Designing a minibinder against a glyoxalase superfamily protein

The target is a glyoxalase/bleomycin resistance protein/dioxygenase superfamily protein from Nocardiopsis.

Target sequence: MPESIFATHACLDSLVLYTTRAEECRDFYNALGLAFGEESDPVRDGPSRYTSRLPLGPVLEIRPAPDGHGASDLRLSLALDVTETDPPLSRGEHLLIDPDGRRVDVTVL

Starting binder: SPPYAVELNFSVIGKREDIEKLIKKLRDLAKKNGWGVEISPKLVDPEKDIYLVKARFPSNNMDISLEDLV

Modelled complex:
Amino acid sequence: MPESIFATHACLDSLVLYTTRAEECRDFYNALGLAFGEESDPVRDGPSRYTSRLPLGPVLEIRPAPDGHGASDLRLSLALDVTETDPPLSRGEHLLIDPDGRRVDVTVL
Amino acid sequence: SPPYAVELNFSVIGKREDIEKLIKKLRDLAKKNGWGVEISPKLVDPEKDIYLVKARFPSNNMDISLEDLV
């Protein structure tokens, strides 16, 4: 499998999405089959973070932020199996908008 | 509190000379894309001169493809 952005020089550890709508984002991405689970850091007390471990090894993290994070220009491209979405998406390309207004390009195979 | 919406984190393990080349490439990549950059090398095996490098790229504007997600 090719590595993501830095194919030959570094390994992606994580992508962090900062949001004031963490539970809504969790539900949105879980509907796409990303299986975000709750993670608490016992050393750091604070609101819940949600993580999803991807097949290539990086972790997606939804991290609560107190404020000041408006809509971002983040574009996230995903390739999904049709059995991974709820409700089912037809095969092909879809442009979705997450709870923070992020554009999520989905290719259903 | 950082004024950004996303953060990209990388790590790599390697010997000092390879890490120095990598750090330069990572800074150049961040500059090219307009990302912030924070690079934290840490010596993890003093006898073999091996470092773990963590690099953080905070941004409000990224285009990321995760082709093999599920």

All structures and outcomes here are computed predictions, plausible but untested by experiment.

1. The binder mutations N9T and F10H together come out far behind the starting design in the prediction. On the binder's first strand, N9 hydrogen-bonds to target S14, and F10 rests against target C11 and L12. A polar histidine may suit that greasy spot poorly, but the variant cannot be placed reliably on the target, and neither mutation can be blamed alone.

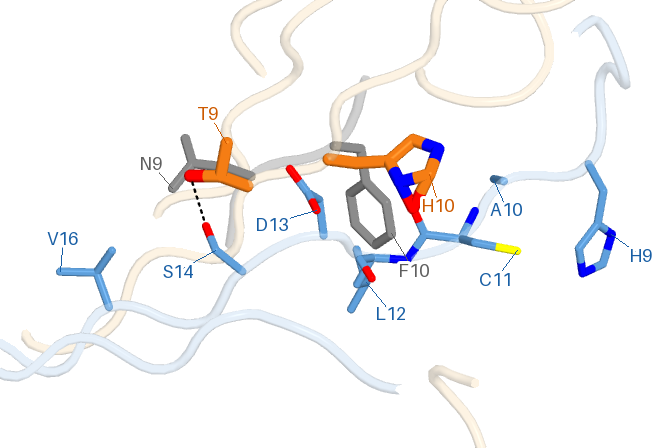
N9T and F10H near target C11, L12, D13 and S14, with old side chains gray, new ones orange and target residues blue. Dashes in these pictures mark polar contacts in a single prediction; a bond that most other predictions lack is treated as absent in the text.

2. Y4A with L69G makes essentially no predicted difference, so the starting design remains the current lead. Trimming these loop residues gives up most contact with target Y18, a backbone hydrogen bond to target H69 and packing against target L54. New backbone bonds from binder L66 and D68 to target A79 may compensate.

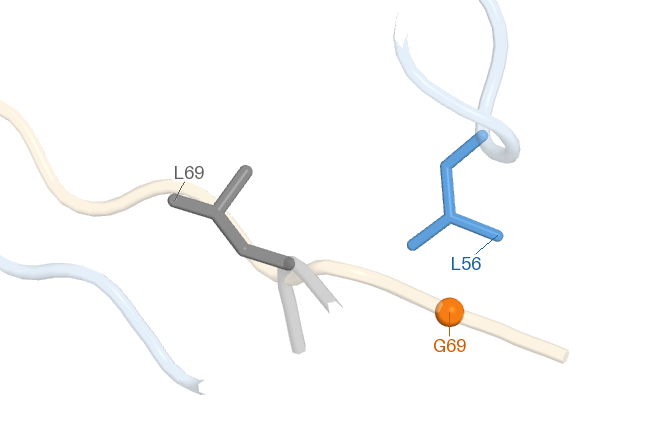
L69G near target L56, with the old binder laid onto the new pose.

3. V6K is computed to be strongly unfavorable. Binder V6, in the first strand, sits against target L74, and with lysine there the model finds no dependable arrangement for the complex. The likely problem is a long, charged side chain in hydrophobic surroundings.

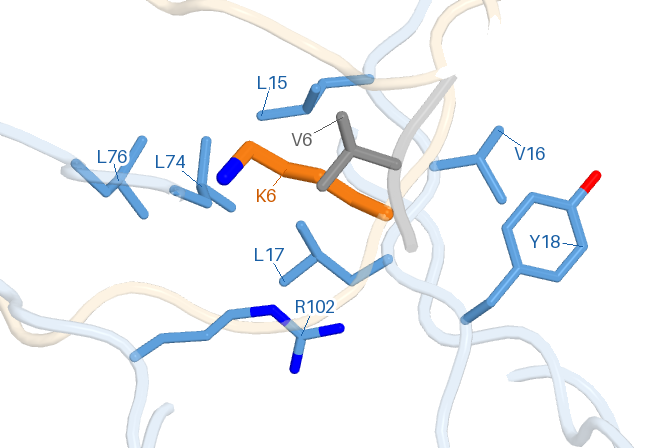
V6K laid onto the earlier design's pose, near target L15, L17, L74 and L76.

4. For N61S, the predicted effect is large and positive, making this the current lead. In the binder's fourth strand, asparagine leans on target D73, whereas the shorter serine hydrogen-bonds to it. The binder also shifts: its E7 forms a salt bridge with target R63, and its P3 meets target H69. The benefit may owe as much to this repositioning as to the new bond.

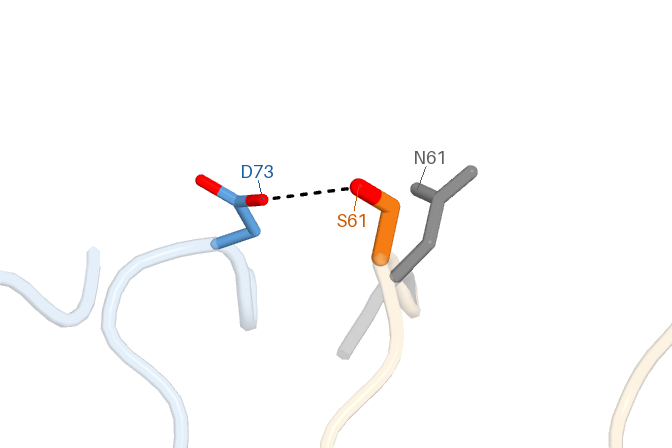
N61S beside target D73, with the old binder laid onto the new pose.

5. I13V falls far behind the current lead in the prediction. Binder I13 pairs its backbone with target H9, extending the first strand's contact, while valine makes no lasting contact. The salt bridges to target R63 and R103 also disappear, suggesting that one missing methyl group can alter how the whole binder sits.

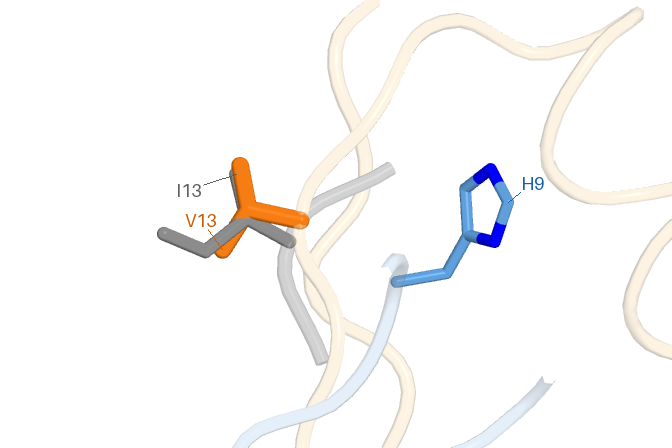
I13V beside target H9.

6. The predicted effect of D63L is strongly negative. In the fourth strand, binder D63 lies against target R75 and forms a salt bridge with target R103. Leucine keeps the packing but loses the charge, which probably matters beside these arginines. Binder R56 also ends up near the like-charged target R63.

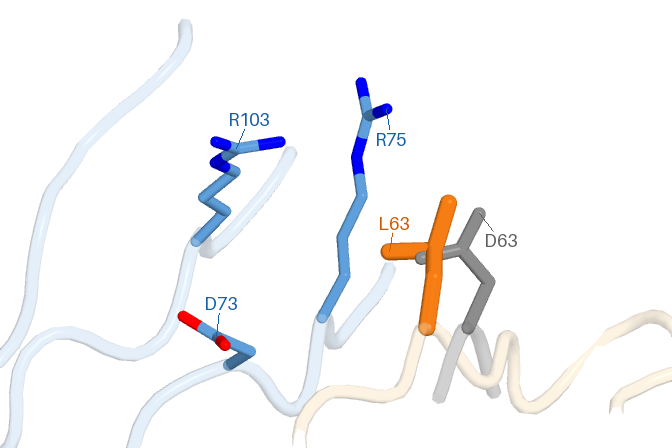
D63L with target D73, R75 and R103.

7. Y4F and F10Y are computed to be unfavorable as a pair. Binder residue 4 still touches target Y18 but loses its backbone hydrogen bonds to target H69 and G70. Residue 10, now carrying a hydroxyl, keeps target C11 and L12 but loses target F6. Either swap could be responsible.

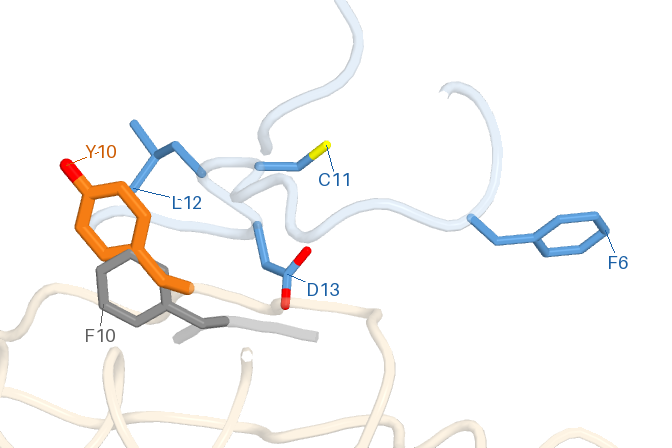
F10Y with target F6, C11, L12 and D13.

8. V6I plus S59A comes out behind in the prediction. The larger isoleucine reaches target L74, but alanine lacks the hydroxyl that links binder loop residue S59 to the backbone of target G70. The salt bridge to target R63 goes too, and the added hydrophobic packing apparently fails to cover these losses.

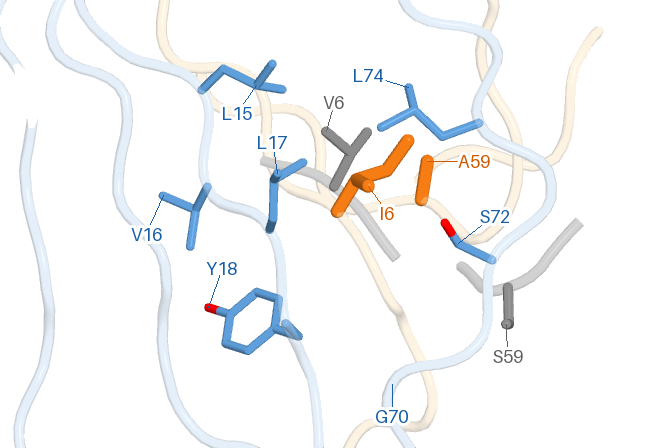
V6I and S59A with target residues including L15, Y18, G70 and L74.

9. A5L is computed to be highly unfavorable. This first-strand position keeps its backbone pairing with target Y18, while its side chain moves from target G70 to H69 and S72. Binder E7 loses its salt bridge and binder S61 its hydrogen bond, so accommodating leucine may disturb other parts of the interface.

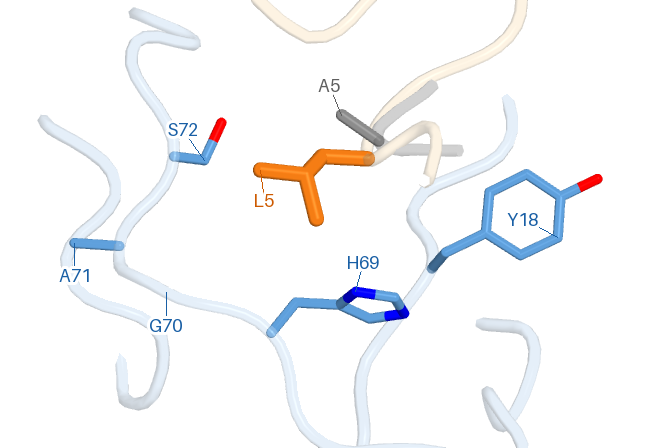
A5L with target Y18, H69, G70 and S72.

10. Combining A5I and D63E has a negative predicted effect. Isoleucine keeps the backbone bond to target Y18 but loses the contact with target G70. Glutamate retains the negative charge, with its salt bridge moving from target R103 to R75. A poor fit of the branched isoleucine is plausible, though this trial cannot separate the mutations.

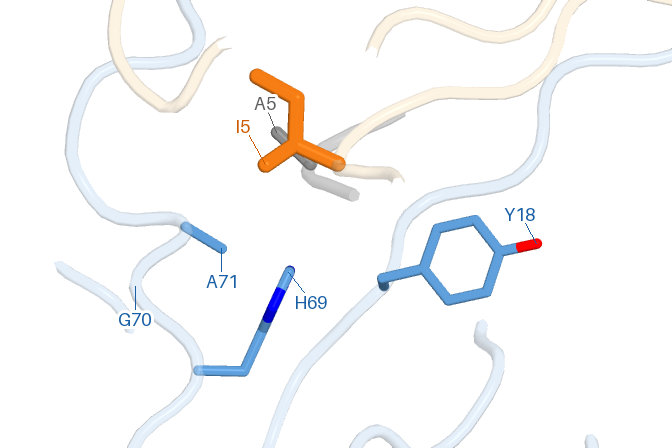
A5I with target Y18, H69, G70 and A71.

11. D68N lands far behind in the prediction. Binder loop residue D68 only grazes target F6, and asparagine finds no stable partner, so local contacts do not explain the drop. Removing the charge may act indirectly, since binder D63 loses its bridge to target R103 and binder R56 approaches target R63.

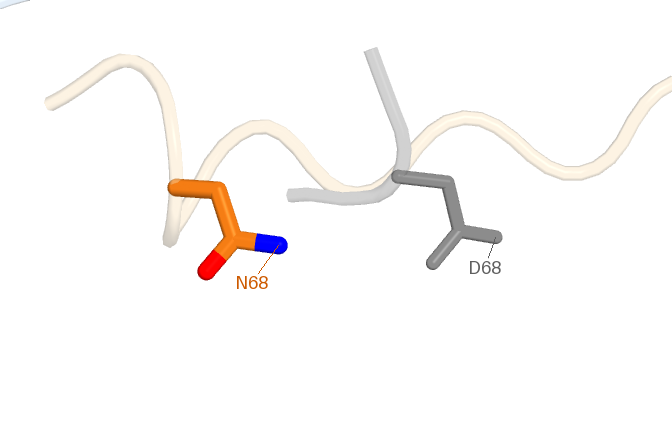
D68N, with the old binder laid onto the new pose.

12. A5Y with S11H is computed to be favorable, and both join N61S in the current lead. Tyrosine lies against target H69 and S72. Histidine, further along the first strand, preserves serine's hydrogen bonds to target C11 and D13 and adds packing against both. Leucine at position 5 reached the same residues as tyrosine and fared badly, so those contacts alone seem insufficient. The gain could come from the aromatic ring, the histidine or both, and it arrives despite the loss of binder S61's bond to target D73 and the bridge to target R103.

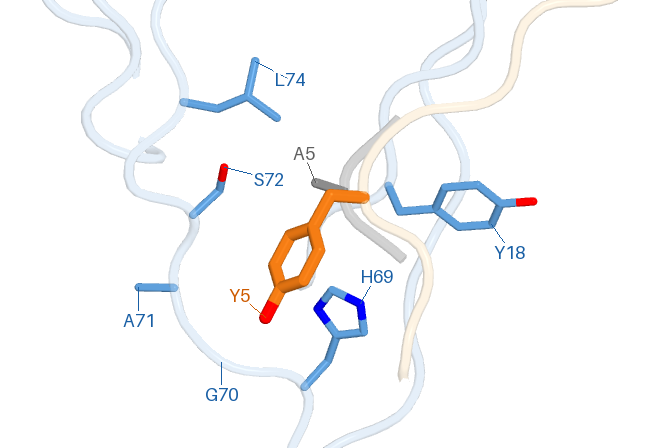
A5Y with target Y18, H69, G70 and S72.

13. For V12A with E67Q, the predicted effect is sharply negative. Alanine in the first strand still touches target A10, and the loop glutamine gains contact with target L78 and A79. These contacts offer no clear explanation, although alanine generally supports a strand less well than valine.

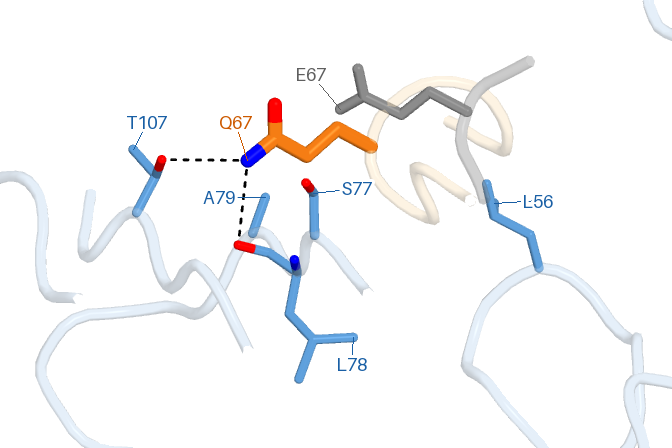
E67Q with target residues including L56, L78 and A79.

14. S65N and L66S together come out far behind in the prediction. Binder S65 has little contact to lose, but loop residue L66 nestles against target L54 and L56, and neither replacement holds on to the target. A small, polar serine probably leaves those leucines uncovered. Nearby, binder I64 loses its backbone pairing with target R75.

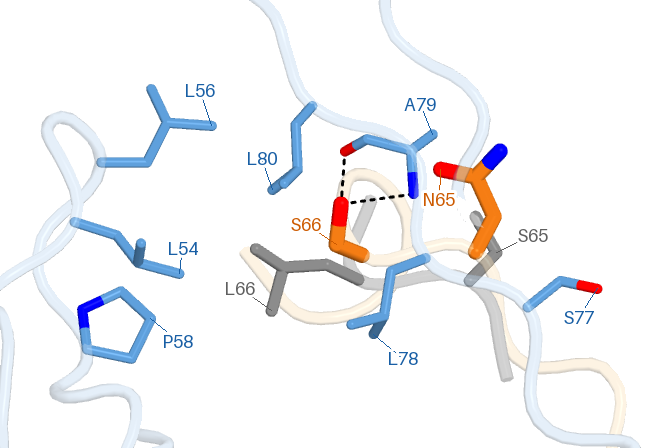
S65N and L66S with target residues including L54, L56, P58 and S77.

15. Y4D is computed to be very unfavorable. The binder's tyrosine packs against target Y18 and bonds through its backbone to target H69, while aspartate merely brushes target A71 and S72. Neighboring binder Y5 also loses its backbone pairing. Because alanine was tolerated in trial 2, albeit in another context, the charge may matter more than the missing ring.

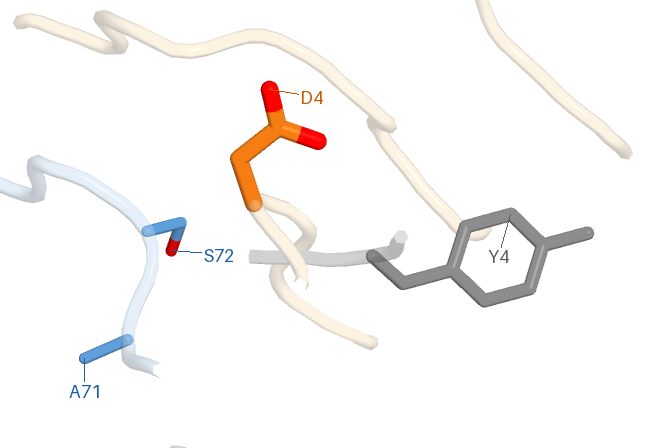
Y4D near target A71 and S72, with the old binder laid onto the new pose.

16. P3Y with I64Y has a large negative predicted effect. The loop tyrosine at position 3 adds contact with target P66. In the fourth strand, however, residue 64 loses both its packing against target L74 and its backbone bond to target R75. Tyrosine may be too bulky there, though that mutation is not tested alone.

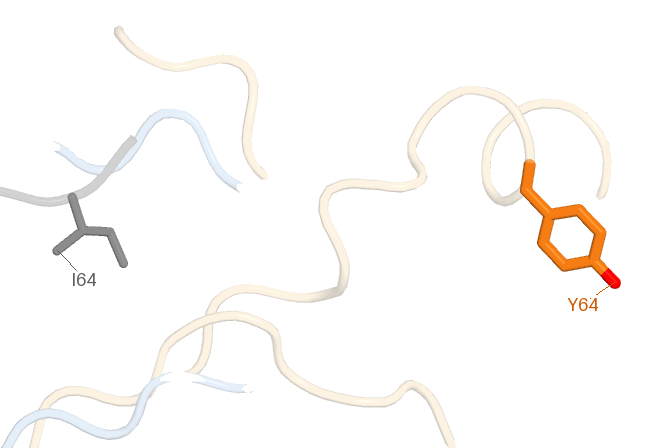
I64Y, with the old binder laid onto the new pose.

17. D63E on its own comes out level in the prediction and is not kept. Both acids rest against target R75, so side-chain length seems to matter little here when the charge is preserved.

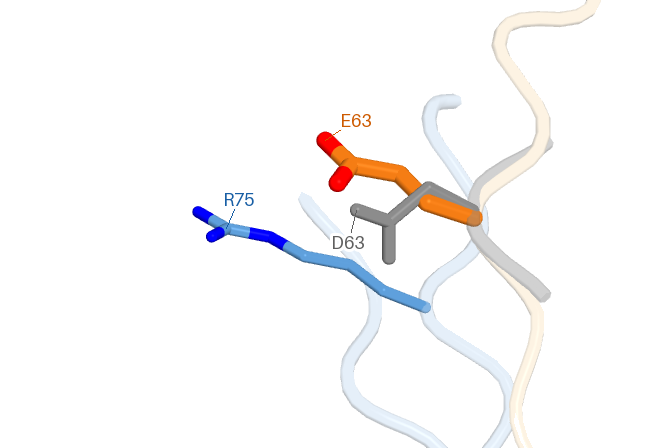
D63E beside target R75.

18. I13V, tried on the current lead, comes out ahead in the prediction and is kept. Isoleucine now only skims target H9, and valine has no persistent contact, leaving the gain unexplained. Unlike in trial 5, there is no backbone bond here to lose, which may be why the same mutation is no longer costly.

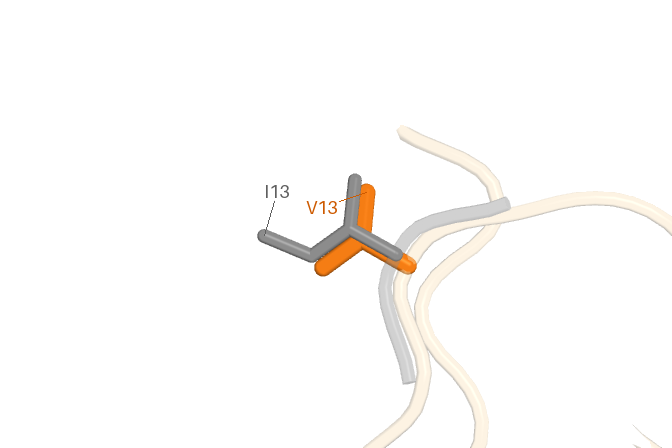
I13V in the binder.

The best design carries A5Y, S11H, I13V and N61S, and comes out far ahead of the start in the prediction, with a confidently modelled interface.

Final binder: SPPYYVELNFHVVGKREDIEKLIKKLRDLAKKNGWGVEISPKLVDPEKDIYLVKARFPSNSMDISLEDLV

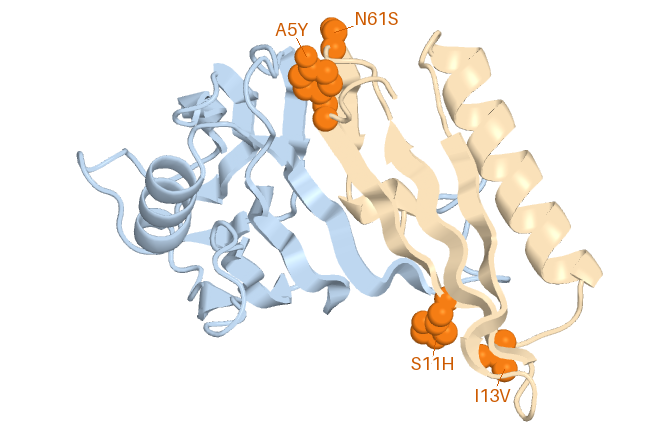
The final complex, with the target pale blue, the binder pale orange and side chains that differ from the start as orange spheres.

The predictions favor a binder that pairs strands with this target. Binder residues 5, 7, 9 and 11 make backbone bonds along target C11 to Y18, while binder residues 60, 62, 64 and 66 follow target D73 to S77. Hydrophobic side chains accompany this pairing: binder V6, L8, F10 and I64 cover target leucines, and binder L66 fills the patch around target L54, L56 and L78. A binder helix adds L22, L26 and L29 against target I5 and F6.

Around that core, the favored binder has E7 facing target R63, a small serine at 61, and either acid at 63 beside target R75. Its Y4 rests on target Y18, and its Y5 and H11 are favored as a pair. Valine at binder position 13 helps only once that pair is present.

The predictions argue against giving the binder lysine at 6, aspartate at 4, leucine at 5 or 63, or asparagine at 68. Paired mutations suggest, less firmly, avoiding more polar rings at 10, tyrosine at 64 and serine at 66.